# Shaping a nanobody against a bacterial immunity protein

The target was immunity protein 10 of a polymorphic toxin system from Chitinophagaceae, or possibly one domain of that protein. The site spanned a set of strands, their neighboring loops and a helical stretch near the C-terminus.

Target sequence: MAYEYYLQAYLNQEPQEIQVDFIIALLTKYISSAGENFVDICFDHENGCTIFMDRNSKFIGNLTISRPCSGPDFSELIYQLMQTGNFIFFEPDGKYPIILSANIEAHLPPEMIETLGKPKTAVSKEHFFELLANAR

Starting nanobody: QVQLVESGGGLVQVGGSLRLSCVVSGSVFSIYRMGWYRQAPGKRREMVADINQFGYIEYAGSVKGRFTISRDNAKKTSYLQMNNVKPEDTGVYYCRLLSFRSYWGQGTQVTVSS

Predicted structure:
Amino acid sequence: MAYEYYLQAYLNQEPQEIQVDFIIALLTKYISSAGENFVDICFDHENGCTIFMDRNSKFIGNLTISRPCSGPDFSELIYQLMQTGNFIFFEPDGKYPIILSANIEAHLPPEMIETLGKPKTAVSKEHFFELLANAR
Amino acid sequence: QVQLVESGGGLVQVGGSLRLSCVVSGSVFSIYRMGWYRQAPGKRREMVADINQFGYIEYAGSVKGRFTISRDNAKKTSYLQMNNVKPEDTGVYYCRLLSFRSYWGQGTQVTVSS
Repeated sequence: MAYEYYLQAYLNQEPQEIQVDFIIALLTKYISSAGENFVDICFDHENGCTIFMDRNSKFIGNLTISRPCSGPDFSELIYQLMQTGNFIFFEPDGKYPIILSANIEAHLPPEMIETLGKPKTAVSKEHFFELLANAR
Repeated sequence: QVQLVESGGGLVQVGGSLRLSCVVSGSVFSIYRMGWYRQAPGKRREMVADINQFGYIEYAGSVKGRFTISRDNAKKTSYLQMNNVKPEDTGVYYCRLLSFRSYWGQGTQVTVSS
């Protein structure tokens, strides 16, 4: 079964429009290859993954990380990506979703909350790393 | 709520073809991935094929070149075209939909006979 992390941003229960250039800027130093709807990122010989995203749009709010790796650079990147908007992090069948600020919850679609459960709010980067490690 | 209804299963001769369909009904926020899994008697359920929202496809090695997955987002439907079927393709085929969580169909039997 494919294993994914989902990063999705919402504003007033609608997909948030984040300039794709902000996202690309965070990914640039890790990109090893790219296609129309994805980038492959690499942190070292054993740590890399594929991020699916619409690279041809001016705005995005939805990233899918396929076969996510582990390690501090990867966790840091997820945190930085989530700081670009009102992102919620979740995994299929995960224990809880994660947000970086409590006010983000009001922006999420109600169906998302009913399905995924109440998100946990990270109060610091270190707390986010703990939540991420225990989310599965 | 959300229901996945598979159709198209049945008896097929070795070397023949069969097309499975899976229709999603009910309210679903987004469909990030749709897939087909199968389970033979006494074995674990295994991935056969899946396709993400961008059209990126993965196949099990045992079916690559013989099976084709596709999806119609407007109809909320996925298809599995099974060609050149073999006896080892016999099993119950399950549709999987990934939205915020995994949803599964009830399954449809495919039996390959000589």

All structures and binding effects here were computed, and none was measured in an experiment. Residues are numbered sequentially along each chain, without an antibody numbering scheme. Every mutation was in the binder, and each candidate was compared with the incumbent, the best design up to that point.

## The helix edge and the CDR2 contacts

The first candidate combined F29L in CDR1 with S102T in CDR3 and was predicted to improve binding. The binder's Phe29 had rested against the target's Tyr10, Pro109 and Glu111, and the smaller leucine kept only Pro109 and Glu111. Neither serine nor threonine at 102 held a steady contact. The contacts did not explain the gain, and both mutations were carried forward in the new incumbent.

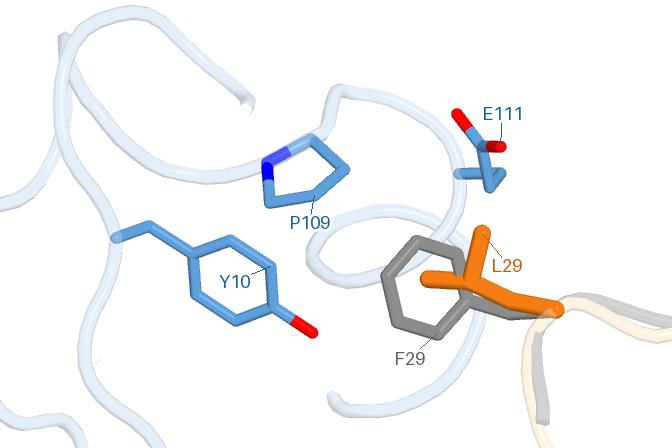
F29L near the target's Tyr10, Pro109 and Glu111, with the old side chain in gray, the new one in orange and target residues in blue. Dashes in these pictures mark polar contacts in a single prediction; the text counts only contacts that most of the models share.

With F54L in CDR2, predicted affinity decreased. The binder's Phe54 had nestled against the target's Asn37, Phe52 and Met53, whereas the leucine variant could not be placed reliably. Leucine is also hydrophobic, but this patch probably suited the broad, flat face of a ring.

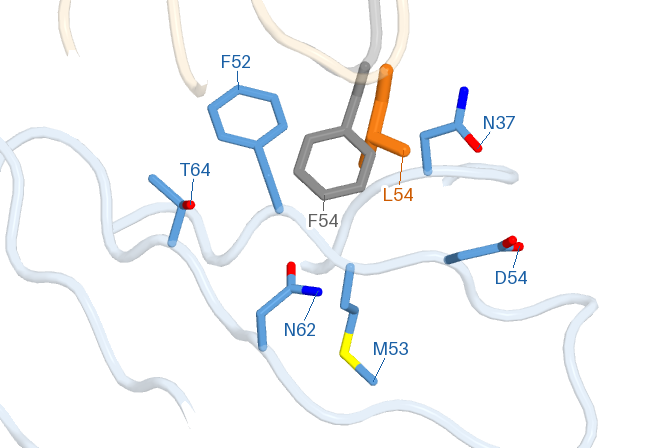
F54L with the target's Asn37, Phe52, Met53 and Asp54.

E58Y, also in CDR2, ranked lower. The binder's Glu58 had formed a salt bridge with the target's Arg67, while tyrosine only grazed that arginine and the target's Phe52 and Ser66. Such light contact was apparently a poor trade for a charge pair.

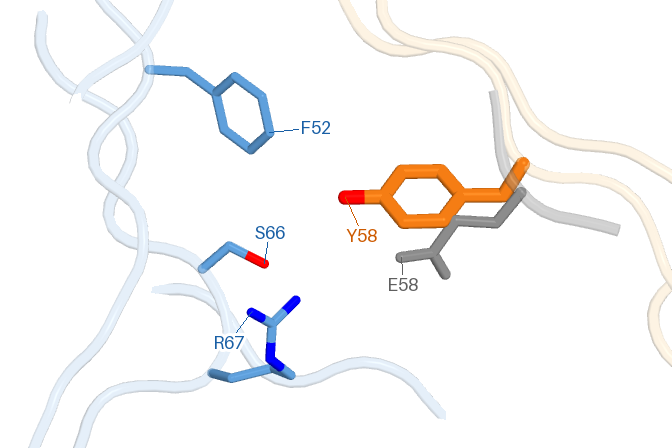
E58Y beside the target's Phe52, Ser66 and Arg67.

## The strand face and its aromatic contacts

Y32N in CDR1 left the prediction about level. The binder's Tyr32 had lain against the target's Tyr6, Gln8 and Phe90, with a hydrogen bond to Gln8. Asparagine kept that bond and the Tyr6 contact but lost Phe90. Meanwhile, the binder's Arg101 gained hydrogen bonds to the target backbone at Gly94, Thr115 and Leu116, perhaps offsetting the missing ring. The incumbent stayed.

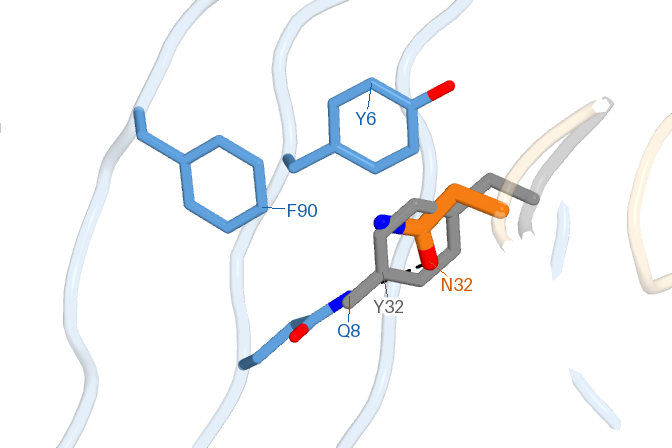
Y32N with the target's Tyr6, Gln8 and Phe90.

Y56L in CDR2 together with F100Y in CDR3 came out far behind in the prediction. The binder's Tyr56 had leaned on the target's Phe52, and its Phe100 had sat in a largely hydrophobic patch formed by the target's Phe90, Met112, Thr115 and Leu116. The double mutant had no dependable placement, so the cost of losing one ring could not be separated from that of adding a hydroxyl to the other.

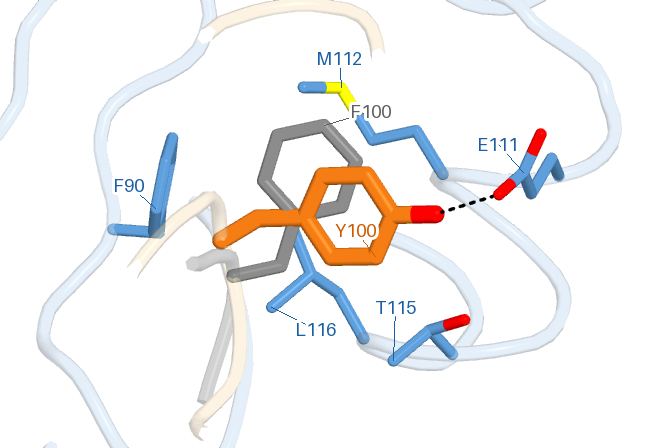
F100Y among the target's Phe90, Glu111, Met112, Thr115 and Leu116.

## Around the rim of the site

Pairing L29F with R96S was predicted to impair binding. Phenylalanine at 29 regained the target's Tyr10, while in CDR3 serine lost the faint contact that Arg96 had made with the target's Met1. This echoed the first candidate in favoring the design with Leu29, but again a second mutation clouded the comparison.

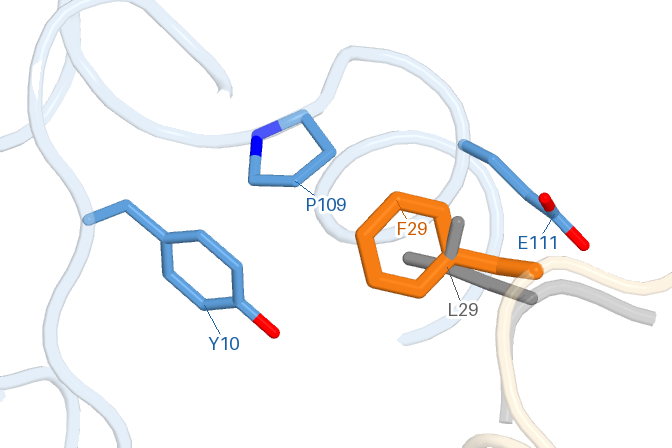
L29F next to the target's Tyr10, Pro109 and Glu111.

T102L made little difference to predicted affinity and was not kept. Threonine had lacked a steady partner, and leucine merely brushed the target's Asp93, while the binder's Arg96 settled closer to the target's Met1. A hydrophobic side chain presumably had little to gain beside a carboxylate.

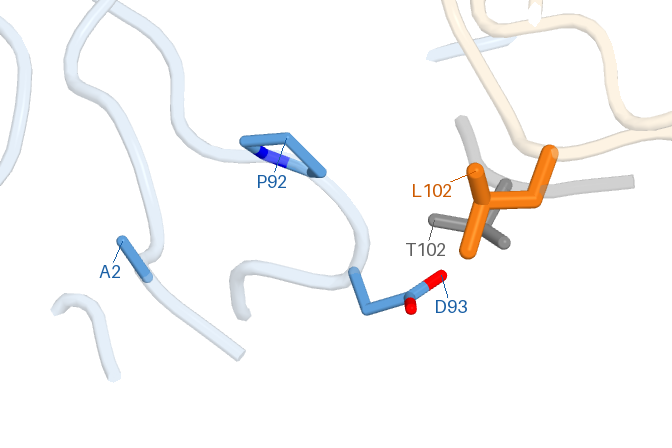
T102L near the target's Ala2, Pro92 and Asp93.

## The CDR2 patch and the target's N-terminus

F54I was predicted to diminish binding sharply. The ring's contacts with the target's Asn37, Phe52 and Met53 gave way to an uncertain binding mode, as they had with leucine. Both aliphatic replacements had fallen behind, suggesting that position 54 needed aromatic shape as well as hydrophobicity.

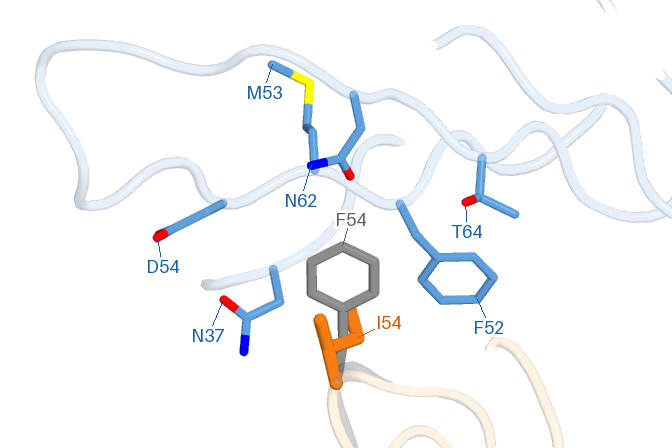
F54I with the target's Asn37, Phe52, Met53 and Asp54.

R96M ranked about even with the incumbent, which remained in place. Methionine gave up the arginine's glancing contact with the target's Met1 and found no replacement. That contact and the positive charge both seemed dispensable.

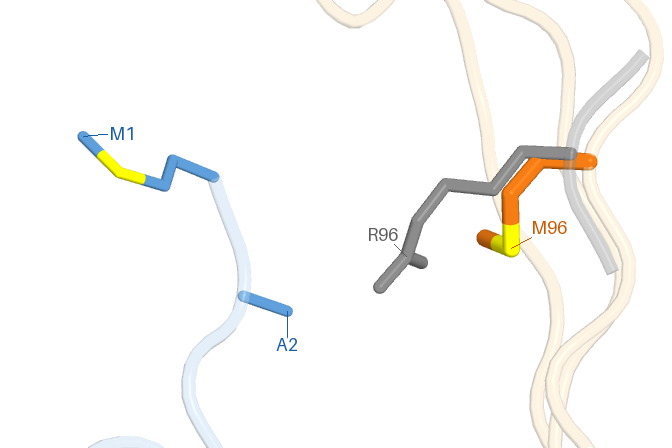
R96M beside the target's Met1 and Ala2.

## CDR3 between strand, loop and helix

F100Y combined with T102N left predicted binding essentially unchanged, and neither was adopted. The binder's Tyr100 kept the target's Met112, Thr115 and Leu116 but lost Phe90, and its Leu29 slipped off the target's Pro109. The new Asn102 hydrogen-bonded to the target's Asp93, possibly compensating. Since Tyr100 was tolerated here, suspicion for the earlier large drop shifted toward Y56L, although that mutation was never tried alone.

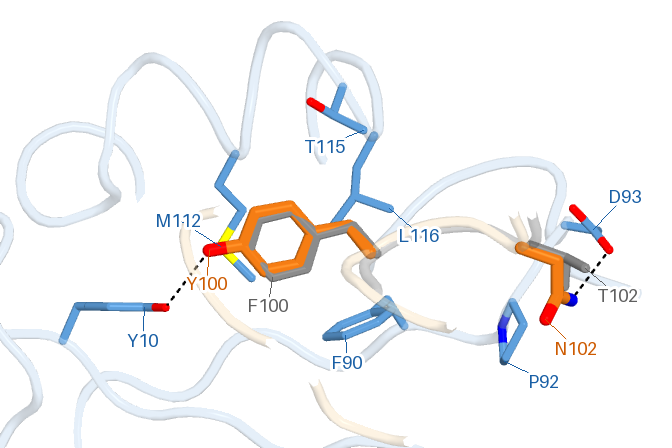
F100Y and T102N with the target's Phe90, Asp93, Met112, Thr115 and Leu116.

L98I was predicted to boost binding substantially. Isoleucine touched the same target residues as leucine, Tyr6 and Pro92. The visible change was at the binder's Arg101, which gained hydrogen bonds to the target backbone at Gly94 and Thr115, along with contact with Leu116. Isoleucine branches closer to the main chain and may have steadied CDR3 in a favorable shape. Similar bonds had accompanied Y32N without a net gain, so they may not have been the whole explanation. L98I joined the incumbent.

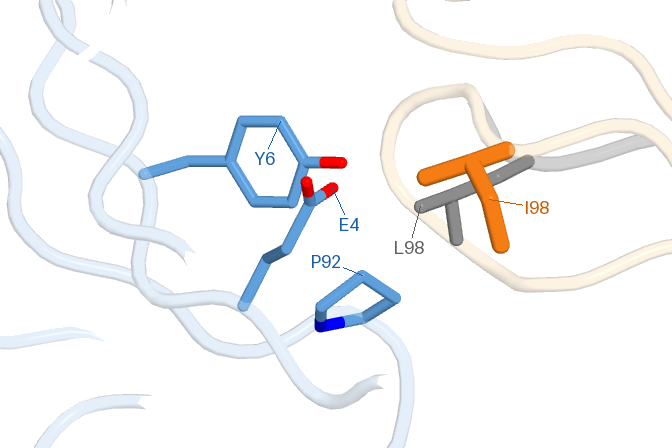
L98I with the target's Glu4, Tyr6 and Pro92.

## Polar contacts across the CDRs

Predicted affinity decreased with Y32R and E58R together. Arginine at 32 still lay against the target's Tyr6 and Phe90 but lacked the hydrogen bond to Gln8. Arginine at 58 lost the salt bridge to the target's Arg67 and only skimmed its Ala2. Elsewhere, the binder's Phe100 picked up the target's Glu111, and its Phe54 lost the target's Asp54. Putting a positive charge near Arg67 was a plausible culprit, consistent with E58Y, though it was not isolated.

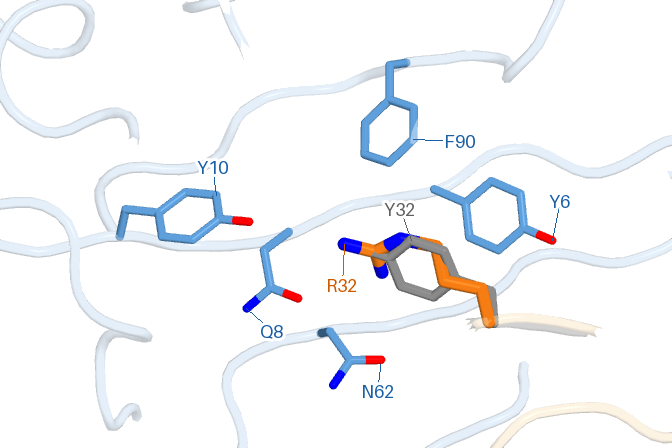
Y32R near the target's Tyr6, Gln8 and Phe90.

The candidate with N52F in CDR2 and R101W in CDR3 ranked far lower. The binder's Asn52 had made only light contact with the target's Phe52. Its Arg101, however, had hydrogen-bonded to the target backbone at Pro92, Gly94 and Thr115 while resting on Leu116. No reliable arrangement emerged for the variant. Tryptophan cannot reproduce arginine's fan of hydrogen-bond donors, but crowding at 52 may also have contributed.

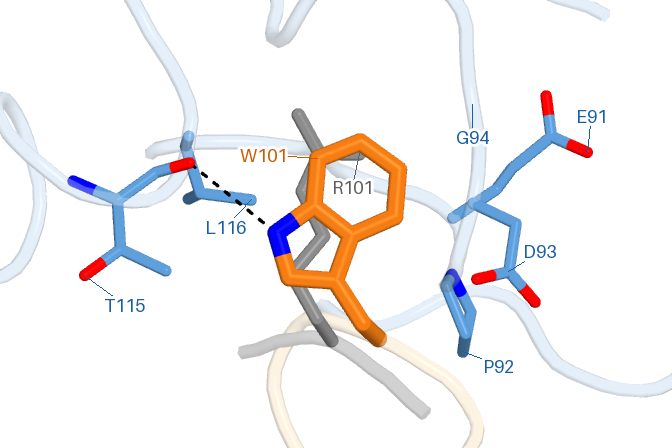
R101W with the target's Pro92, Gly94, Thr115 and Leu116.

N52P with R96G also came out far behind in the prediction, without a trustworthy placement. The original side chains had been marginal at the interface, near the target's Phe52 and Met1 respectively, so lost contacts hardly explained the drop. Proline restricts the backbone and glycine loosens it, and either could have disturbed the binder's loops.

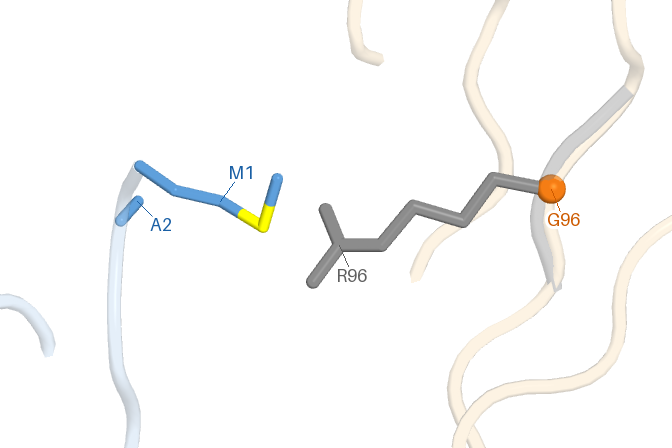
R96G near the target's Met1 and Ala2, with the variant laid onto the earlier design's pose.

R33K in CDR1 ranked higher and became the incumbent. Lysine preserved the salt bridge that arginine had made with the target's Glu4. Its smaller charged tip may have fitted more comfortably, but the contacts themselves showed no reason for the gain.

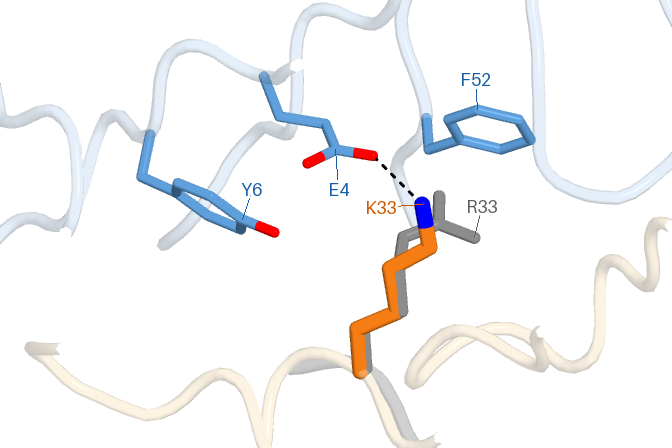
R33K with the target's Glu4, Tyr6 and Phe52.

## CDR1 and CDR3 along the strands and helix

L29Y plus Y32M roughly matched the incumbent in the prediction and did not replace it. The binder's Tyr29 kept the target's Pro109 and Glu111, reached Tyr10 and added a backbone hydrogen bond with Glu111. Its Met32 stayed against the target's Tyr6 and Phe90 but lost the bond to Gln8, while its Phe54 lost the target's Asp54. Gains and losses may have canceled.

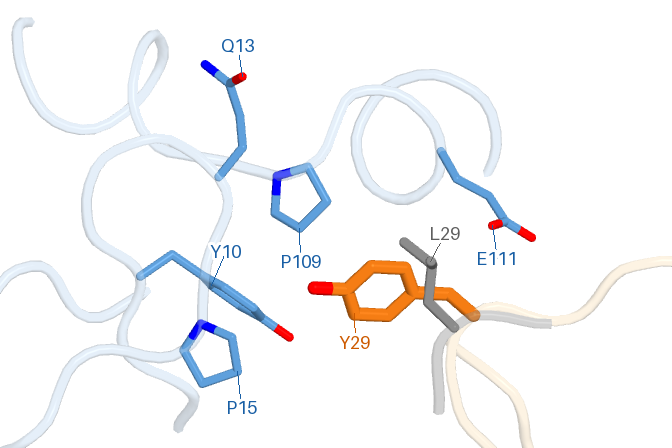
L29Y beside the target's Tyr10, Pro109 and Glu111.

Y32F with R101L was predicted to impair binding severely. The binder's Phe32 touched the target's Tyr6, Gln8 and Phe90 but had no hydroxyl for the hydrogen bond. Its Leu101 kept contact with the target's Thr115 yet lost Leu116 and all of arginine's bonds to the backbone. The binder's Leu29 also traded the target's Pro109 for Met112, and its Thr102 gained a backbone hydrogen bond with the target's Asp93. The Gln8 bond had been lost in the previous candidate without a net penalty, making R101L the likelier cause.

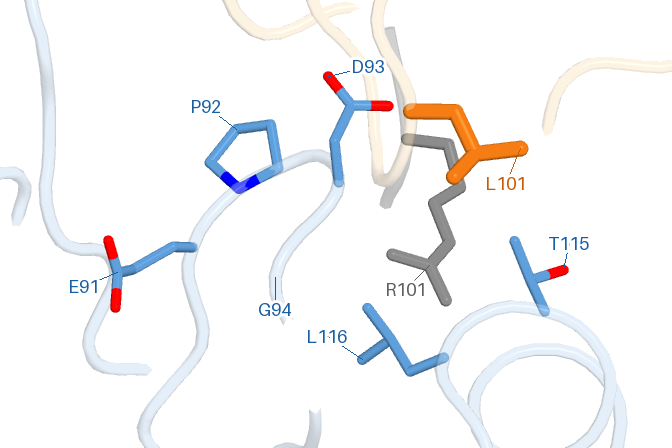
R101L with the target's Pro92, Gly94, Thr115 and Leu116.

## What this target wants

The best design carried F29L, R33K, L98I and S102T. It ranked far higher than the starting nanobody, and its interface was predicted with confidence.

Final nanobody: QVQLVESGGGLVQVGGSLRLSCVVSGSVLSIYKMGWYRQAPGKRREMVADINQFGYIEYAGSVKGRFTISRDNAKKTSYLQMNNVKPEDTGVYYCRLISFRTYWGQGTQVTVSS

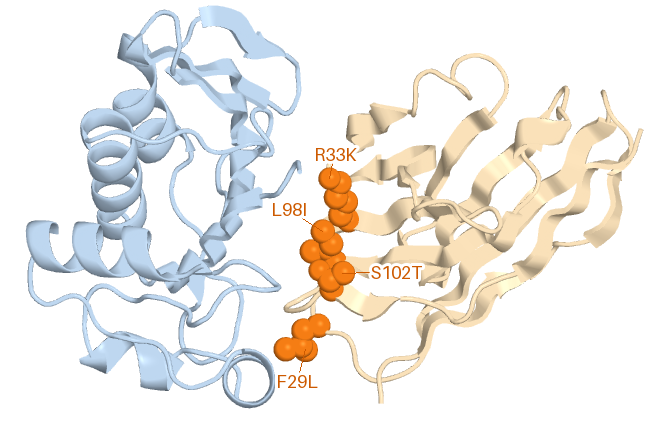
The whole final complex, with the target in pale blue, the binder in pale orange and side chains that differ from the start as orange spheres.

In CDR3, the predictions favored isoleucine at 98 against the target's Tyr6 and Pro92, an aromatic ring at 100 against its hydrophobic helix patch, and arginine at 101 to bond with its backbone. In CDR2, they favored phenylalanine at 54 and, less certainly, tyrosine at 56, both beside the target's Phe52. They also favored complementary charges, with the binder's Lys33 facing the target's Glu4 and its Glu58 facing the target's Arg67.

Binder positions 29, 32, 96 and 102 allowed more variety, though Leu29 and Tyr32 remained sound choices in the models. The predictions argued against aliphatic residues at 54 and against giving up the negative charge at 58. On the evidence of paired mutations only, they also discouraged hydrophobic replacements for Arg101, a bulky ring or proline at 52, and glycine at 96.